# Binder edits against an Enterobacteriaceae acetyltransferase

The binder covers a surface of strands and loops on an Enterobacteriaceae acetyltransferase, where hydrophobic side chains lie between acidic and basic patches. All structures and binding changes here are computational predictions, not observations.

Target: MLNQSEILAVQGLTHEHAQILQIYDRATVNHSRIVHQVQLYGDATITHAFIEHRAEVFDFALIEGNKDNNVWICDCAKVYGHARVIAGTEEDAIPTLRYSSQVAEHALIEGNCVLKHHVLVGGHAEVRGGPILLDDRVLIEGQACIQGEILIEHQVEISGRAAVIAFDGNTIHLRGQK

Starting binder: MDYLDDEEQQFFRANRAFKRIKEEYPDAEFVDLSRIDGRIWFFFSRDGVVYAVNADGEIIRVS

The two are predicted to dock like this:
């Protein structure tokens, strides 16, 4: 149970979001929580998302959470180009973009996908989890198709028409040079 | 497979807890997410009252 001091701290955090939100150009934002120094601009469309810290969403990016699962974008993550980040309706189908992750060009991220350090998904790549975890110098581009329960980490590049597809009951772990 | 850090796990668990609250109280609406003393709390409103739920399913009244 929160005590009085913790309740006051929550109220202060709620106040913070009103001071630094930057939504401009033609960006549209609905059913979302935008805090800290987030910038949303261009022609981006954001629905059912929690976006914090210094994250940016711009160009023609589409962020589409739903009433059950918000998309979570934080730290210094960026979504731009014509990228699409779409939550699923099943449990934990929450795309989560953290740290320095980026989703760009015509890439699609859908469902339980967590992108962390130094991750870029671009081109016309499709990443559908999952769960999927991408962490530490991961580049996915071209027309790559990444689907299923997958861990990709430590200096991995996937491009061309590569398909990394984990079937039910199996987990694929791709590990490059740490 | 669980390669998520503590904060990510708390976020997912708190979201599950809030989803179950919405199943029982469909008029509950998300208001805020806060980090208090190492815990993630989902704040929601119902009938003008603000509540919070955490990863352990603990619910408190805030307002």
């Amino acid at each position: 149970m929160l005590n009085q001091s913790e309740i006051l701290a929550v109220q202060g955090l709620t106040h913070e979001h009103a001071q630094i939100l930057q939504i401009y150009d033609r960006a549209t934002v609905n059913h979302s929580r935008i805090v800290h120094q987030v910038q949303l601009y261009g022609d981006a469309t954001i629905t059912h998302a929690f976006i914090e810290h210094r994250a940016e969403v711009f160009d023609f990016a589409l962020i589409e959470g739903n009433k059950d699962n918000n998309v979570w974008i934080c730290d210094c993550a960026k979504v731009y180009g014509h990228a699409r980040v779409i939550a699923g309706t099943e449990e934990d189908a929450i795309p989560t973009l953290r740290y320095s992750s980026q989703v760009a060009e015509h890439a699609l991220i859908e469902g339980n996908c967590v992108l962390k350090h130094h991750v870029l998904v671009g081109g016309h790549a499709e990443v559908r989890g999952g769960p999927i975890l991408l962490d530490d110098r991961v580049l996915i581009e071209g027309q790559a198709c990444i689907q299923g329960e997958i861990l990709i980490e430590h200096q991995v590049e996937i491009s061309g028409r590569a398909a990394v597809i984990a079937f039910d009951g199996n987990t694929i772990h791709l590990r490059g040079q740490k | 497979m669980d390669y998520l850090d503590d904060e990510e796990q708390q976020f997912f668990r708190a979201n599950r807890a809030f989803k179950r609250i919405k199943e029982e109280y469909p008029d509950a609406e998300f208001v805020d997410l806060s980090r208090i003393d190492g815990r993630i709390w989902f704040f929601f409103s119902r009938d003008g009252v603000v509540y919070a739920v955490n990863a352990d399913g603990e619910i408190i009244r805030v307002s």

Each trial edits the best design so far and is compared with it. Edited residues belong to the 63-residue binder, and the partners they touch belong to the target.

## The first helix and its surroundings

Trial 1 makes E8L and K22H. E8 forms salt bridges with target R98 and K116, and K22 hydrogen-bonds to the K67 backbone. Predicted affinity increases, and both edits are kept. L8 lies against W72, V114 and K116, while H22 touches K67 and hydrogen-bonds to D68. These contacts may offset the lost bridges.

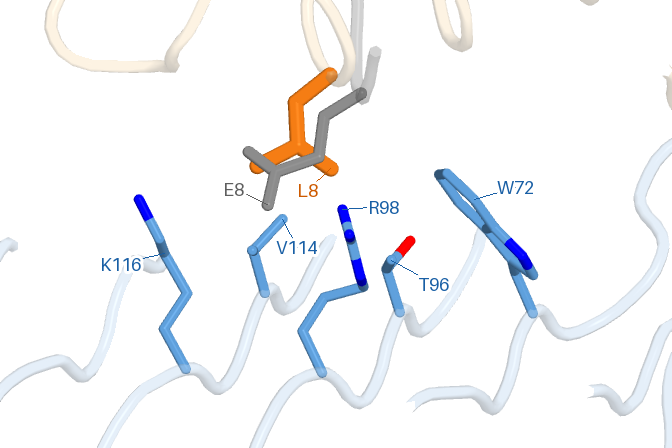
E8L near target W72, R98 and K116, with the old side chain gray, the new one orange and target residues blue. Here and below, any dashes link polar atoms that lie close in one sampled model; the text goes by what most predictions agree on, which may be fewer bonds.

Trial 2 combines D2M, K19R, F30L and V62L. D2 has no stable partner, K19 contacts target D68, T89 and E91, F30 touches F50 and N70, and V62 grazes Q11. The variant is predicted to bind better, so all four carry forward. M2 nestles against P131, E149, I150 and L151, R19 trades the D68 salt bridge for an N69 hydrogen bond, L30 retains F50, and L62 reaches V10. The added hydrophobic contact plausibly helps.

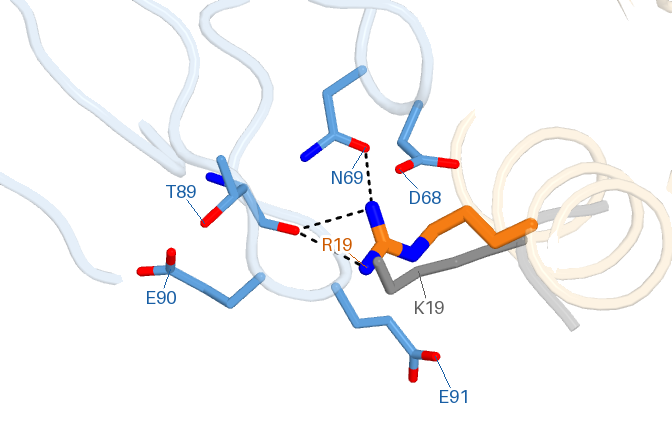
K19R beside target D68, N69 and E91.

Trial 3 makes L4K, R19N, R35A and E58L. L4 grazes target V114, R19 engages the acidic loops bearing D68 and E91, R35 pairs with E52, and E58 hydrogen-bonds to the M1 backbone. Predicted affinity decreases sharply, and no reliable pose emerges. Removing two arginines that face acids may be responsible.

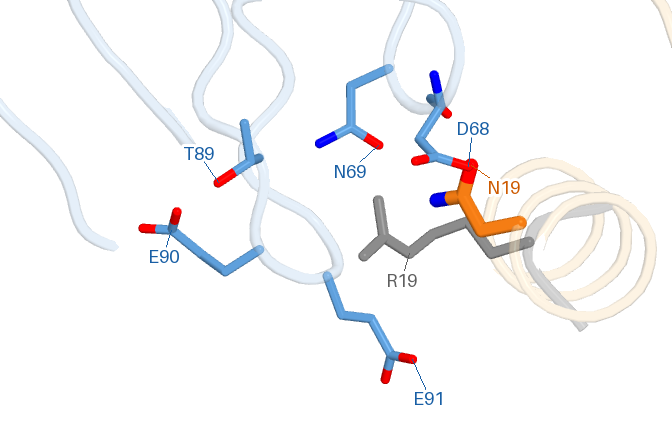
R19N laid onto the earlier pose, near target D68 and E91.

Trial 4 tests F11M, R16D, F18I and I60L. F11 rests on target W72 and I94, R16 contacts E91 and D92, F18 brushes K67, and I60 touches L2. The variant is far inferior by the score, and its placement is uncertain. D16 would put an acid among acids, and M11 gives up an aromatic face.

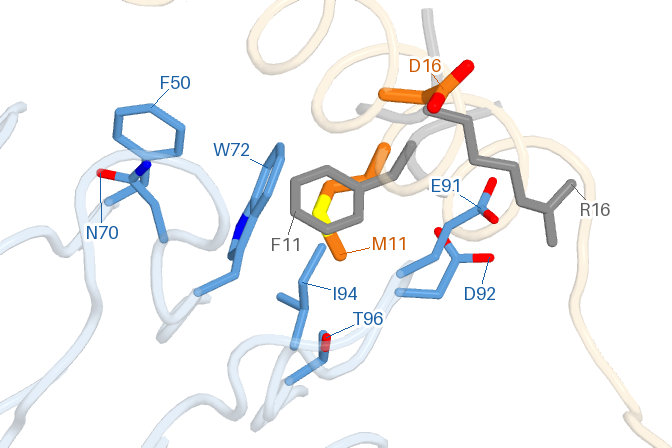
F11M and R16D with target W72, E91, D92 and I94.

## The acidic loops and the binder's sheet

Trial 5 introduces R19E, L30N, F43H and E58K, replacing contacts with the target's acidic loops, F50, V10 and M1, respectively. It is predicted to bind much worse, with no dependable pose. Charge repulsion at E19 and polar groups on hydrophobic partners are both plausible causes.

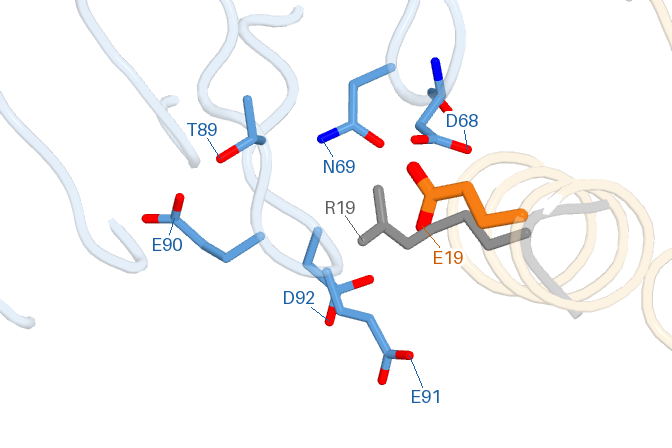
R19E superposed on the earlier pose, near target D68, E91 and D92.

Trial 6 makes N15L, R19Y and S34W. N15 hydrogen-bonds to target N69 and the D68 backbone, R19 also bonds to N69, and S34 has no lasting contact. A large decrease in predicted affinity follows, and the binding mode is unresolved. Leucine cannot make the asparagine's hydrogen bonds, and tyrosine lacks arginine's charge.

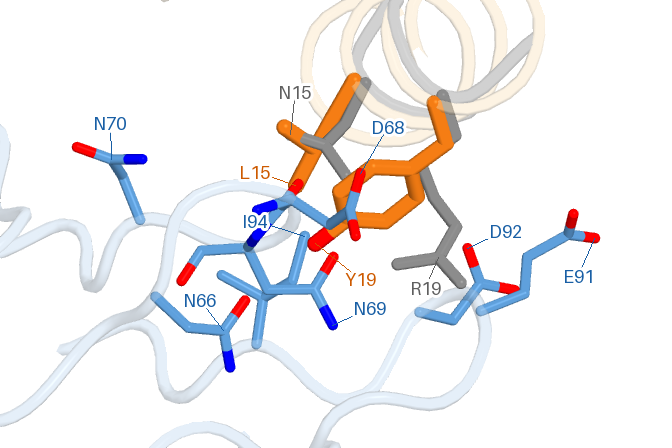
R19Y and N15L laid onto the earlier pose, around target D68, N69 and I94.

Trial 7 combines D5M, N15F and D32R. D5 pairs with target K116, N15 bonds to D68 and N69, and D32 pairs with R33. The design is predicted to bind far worse and cannot be placed reliably. All three polar anchors are removed, and R32 would probably repel target R33.

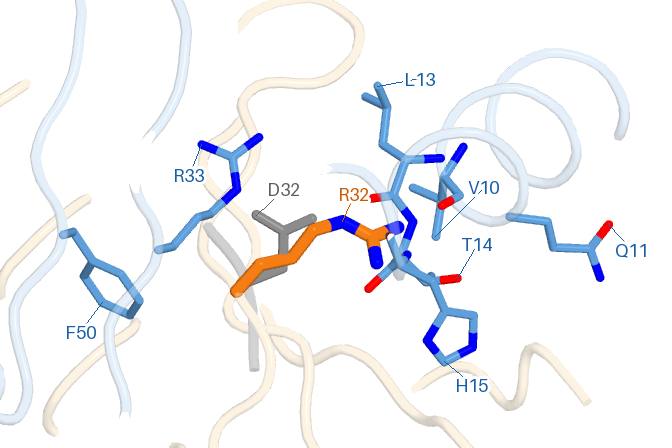
D32R superposed on the earlier pose, beside target R33 and F50.

Trial 8 makes E7G and D32N. E7 touches target W72 and bridges to R98, while D32 bridges to R33. Predicted affinity decreases steeply. N32 still hydrogen-bonds to R33, but G7 loses R98 and only skims W72. Glycine may also loosen the helix.

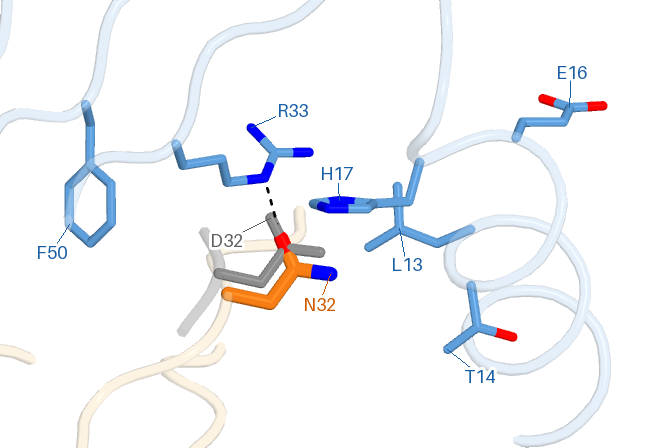
D32N beside target T14 and R33.

## The hydrophobic face and interface rim

Trial 9 tests F12Y, S34V and E58Y. F12 lies on target D92, I94 and V114, S34 is unengaged, and E58 bonds to M1. Predicted affinity is essentially unchanged, and the edits are not kept. Y12 adds hydrogen bonds to T96 and the I94 backbone, V34 touches L13, and Y58 loses M1. Gains and losses may cancel.

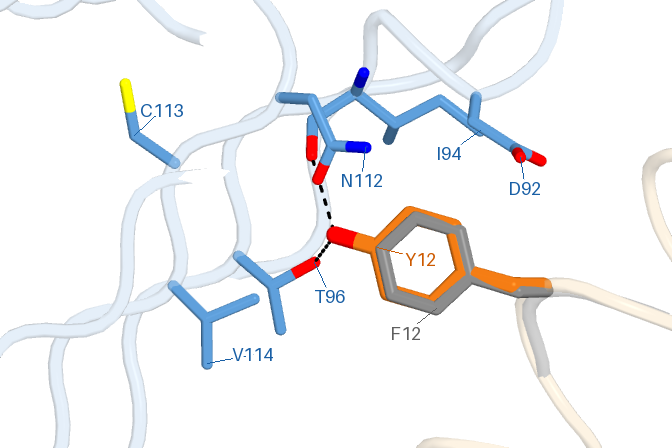
F12Y among target I94, T96 and V114.

Trial 10 makes E7M, R16M and D37E. E7 and R16 form salt bridges with target R98 and D92, respectively, while D37 has no regular partner. By the score, the variant is greatly inferior, and no trustworthy pose results. Methionine can sustain neither bridge, which may explain the loss.

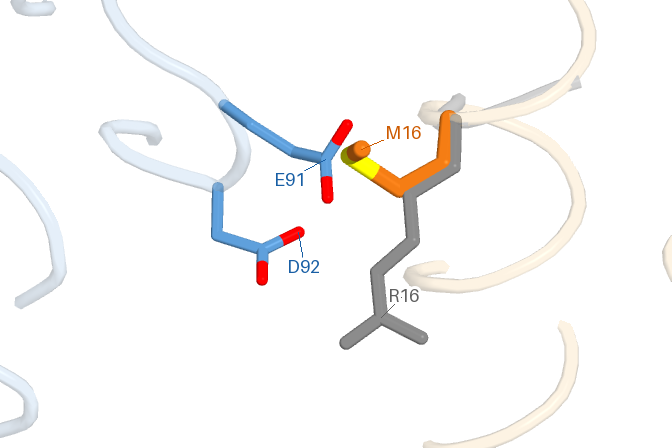
R16M laid onto the earlier pose, near target E91 and D92.

Trial 11 combines D32N, I36K, F43L and I60V. D32 pairs with target R33, I36 and F43 touch V10, and I60 touches L2. The design is predicted to bind about equally well and is not adopted. N32 again hydrogen-bonds to R33, while the other three lose contact, suggesting that this rim contributes little. With D32N tolerated here, E7G becomes the likelier cause of the loss in trial 8.

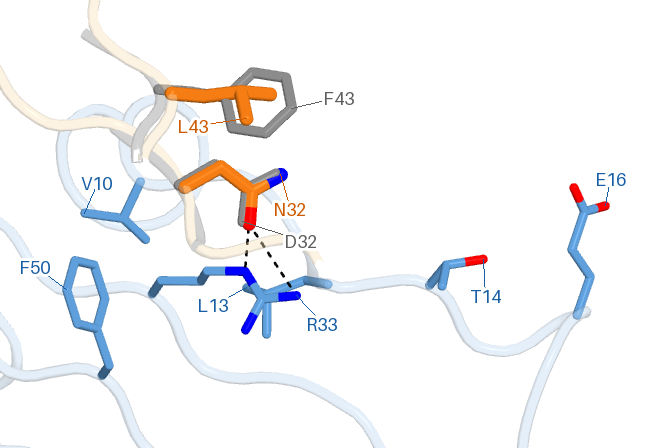
D32N and F43L with target V10 and R33.

Trial 12 introduces R19Y, V31R, F42H and I60Y. R19 holds the target's acidic loops, V31 grazes R33, F42 rests on F50, and I60 touches L2. Predicted affinity decreases greatly, leaving the pose uncertain. Besides the lost charge at position 19, R31 could be repelled by target R33.

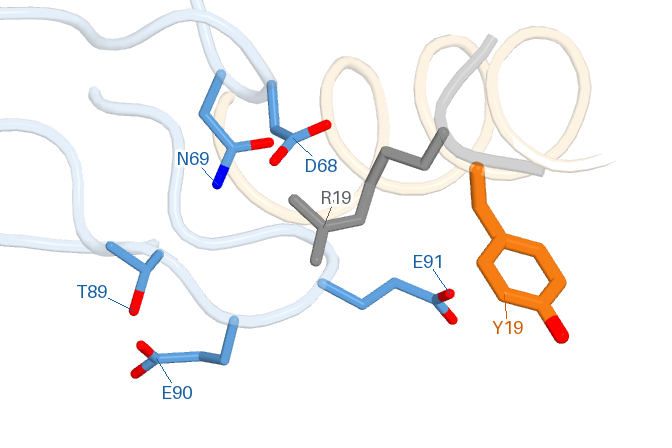
R19Y superposed on the earlier pose, near target D68, T89 and E91.

Trial 13 makes R19Y, D32M and F42N, at residues touching the target's acidic loops, R33 and F50, respectively. This variant is predicted to bind much worse and has no reliable pose. Every replacement of R19 has accompanied a large loss, which suggests that it matters, although it is never edited alone.

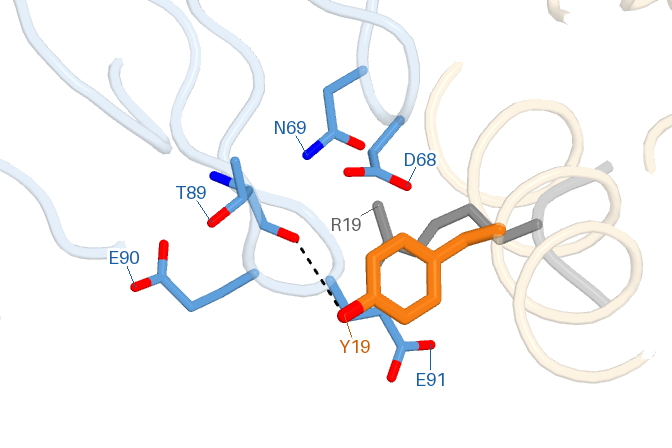
R19Y beside target D68, N69 and E91.

## The surface around target W72 and R98

Trial 14 combines L8E, R39A and F42L. L8 touches target W72, T96 and V114, R39 has no stable contact, and F42 touches F50. The variant is superior by the score and becomes the best design so far. E8 regains its bridges to R98 and K116, L42 retains F50, and A39 remains unengaged. Binder D5 shifts from K116 to R98 and Y99. Acid suits this basic patch, but opposite edits at position 8 have now each accompanied a gain, so the companion edits may matter more.

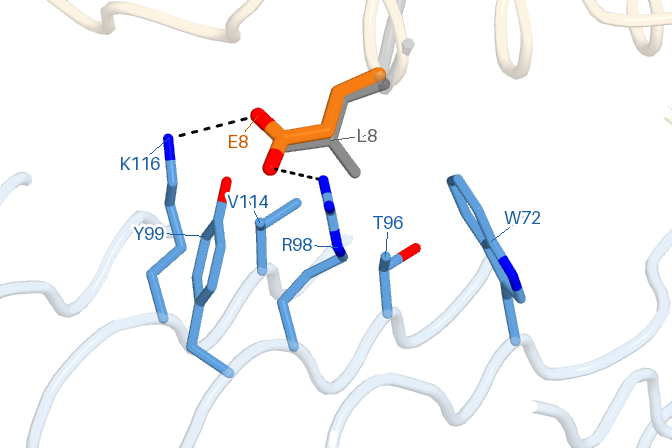
L8E near target W72, R98 and K116.

Trial 15 makes E8K, E29S, S34R and S45Y. E8 bridges to target R98 and K116, E29 hydrogen-bonds to H31, and neither serine is engaged. Predicted affinity decreases substantially. K8 contacts W72 and T96 instead, S29 loses H31, R34 sits close to R33, and Y45 brushes H15. Positive charge near basic target residues is a likely penalty.

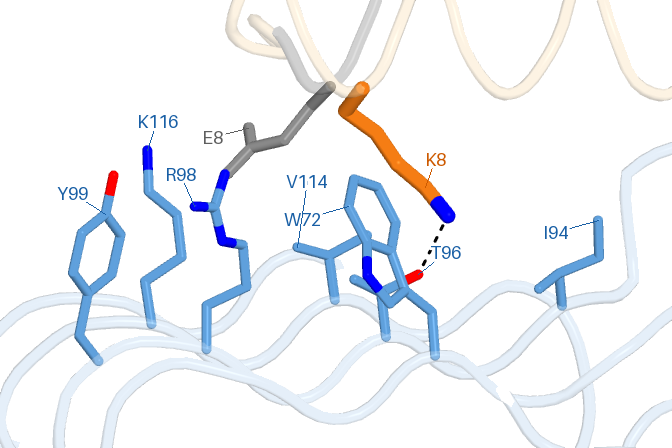
E8K among target W72, T96, R98 and K116.

Trial 16 tests L4M, E8Y and H22Y. L4 touches target V114, E8 holds its two bridges, and H22 contacts K67 and hydrogen-bonds to D68. The design is predicted to bind worse. M4 disengages, Y8 touches only V114, and Y22 keeps its neighbors without the hydrogen bond. Binder D5 also loses R98, and the new packing apparently fails to compensate.

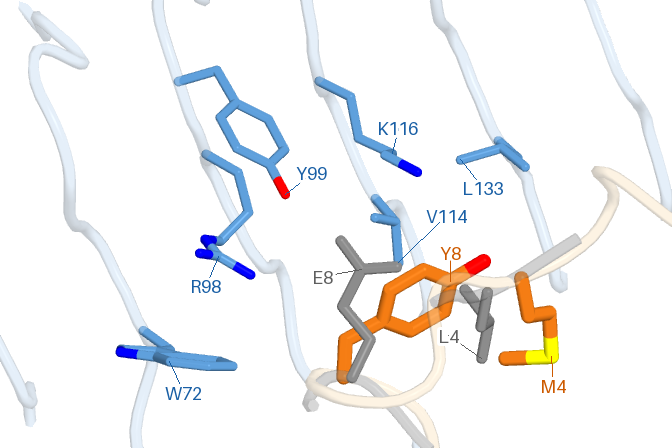
E8Y and L4M around target R98, V114 and K116.

Trial 17 makes E7I and L30M. E7 contacts target W72 and R98, and L30 touches F50 and N70. The result is far inferior by the score. I7 keeps W72 but loses the salt bridge, while M30 keeps only F50. As with glycine and methionine at position 7, the missing acid is a likely cause.

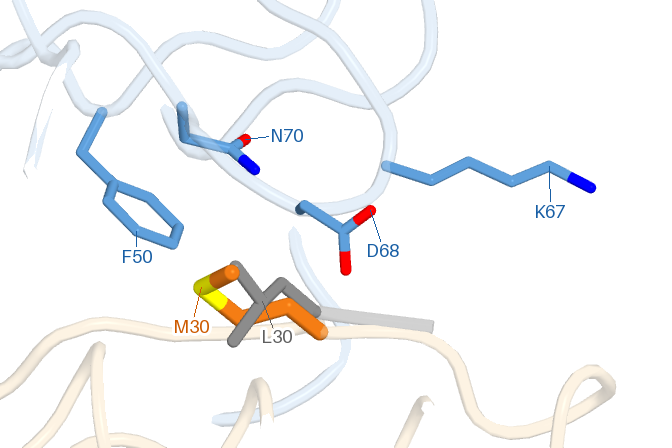
L30M beside target F50 and N70.

Trial 18 combines L4K and F12L. Both old residues touch target V114, and F12 also contacts D92 and I94. Predicted affinity is little changed, so neither edit is kept. K4 retains V114 and hydrogen-bonds to N112, while L12 retains D92 and I94. Both positions appear to allow some variation.

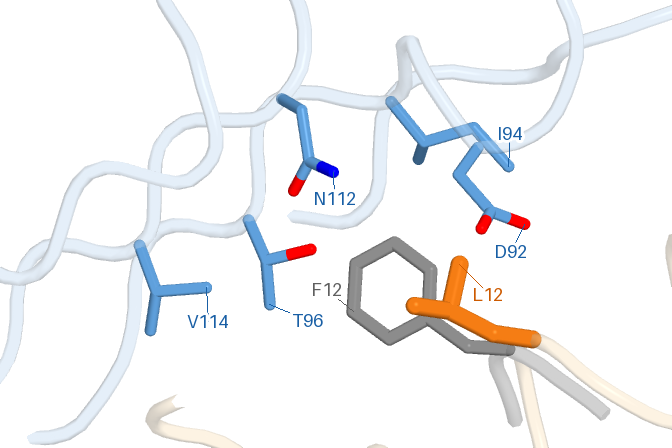
F12L among target D92, I94 and V114.

## What the predictions favor

The best design comes from trial 14 and is predicted to bind far better than the start, with a confidently modelled interface. It carries D2M, K19R, K22H, F30L, R39A, F42L and V62L.

Final binder: MMYLDDEEQQFFRANRAFRRIHEEYPDAELVDLSRIDGAIWLFFSRDGVVYAVNADGEIIRLS

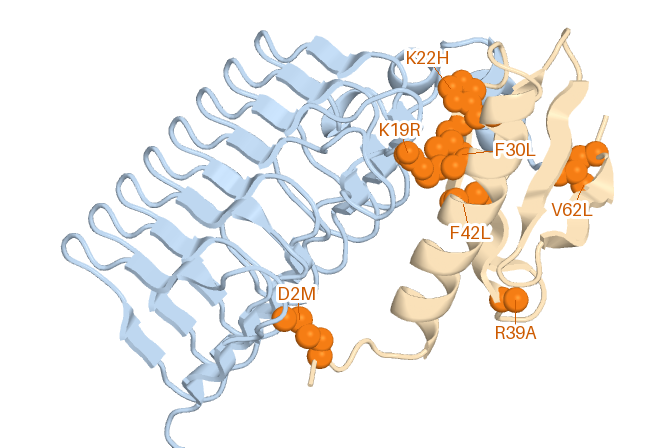
The final complex, with the target pale blue, the binder pale orange and side chains that differ from the start as orange spheres.

Because edits come in groups, individual contributions remain inferences. The predictions favor a first helix with matched charges: acidic binder D5, E8 and especially E7 toward target R98 and K116, and basic R16, R19 and R20 toward the loops bearing target D68, E91 and D92. Binder N15 and H22 supply hydrogen bonds around target D68 and N69.

Hydrophobic side chains complete the interface. Binder F11 and F12 cover target W72, I94 and V114, binder L30, L33 and L42 surround target F50, and binder M2 reaches target I150 and L151. Binder position 12 appears to accept tyrosine or leucine, position 32 suits aspartate or asparagine, and the rim near target L2 and V10 seems forgiving.

The predictions argue against removing the charges at binder positions 7, 16 and 19, making position 15 hydrophobic, placing polar residues against target F50, or bringing positive charge near target R33, R98 and K116.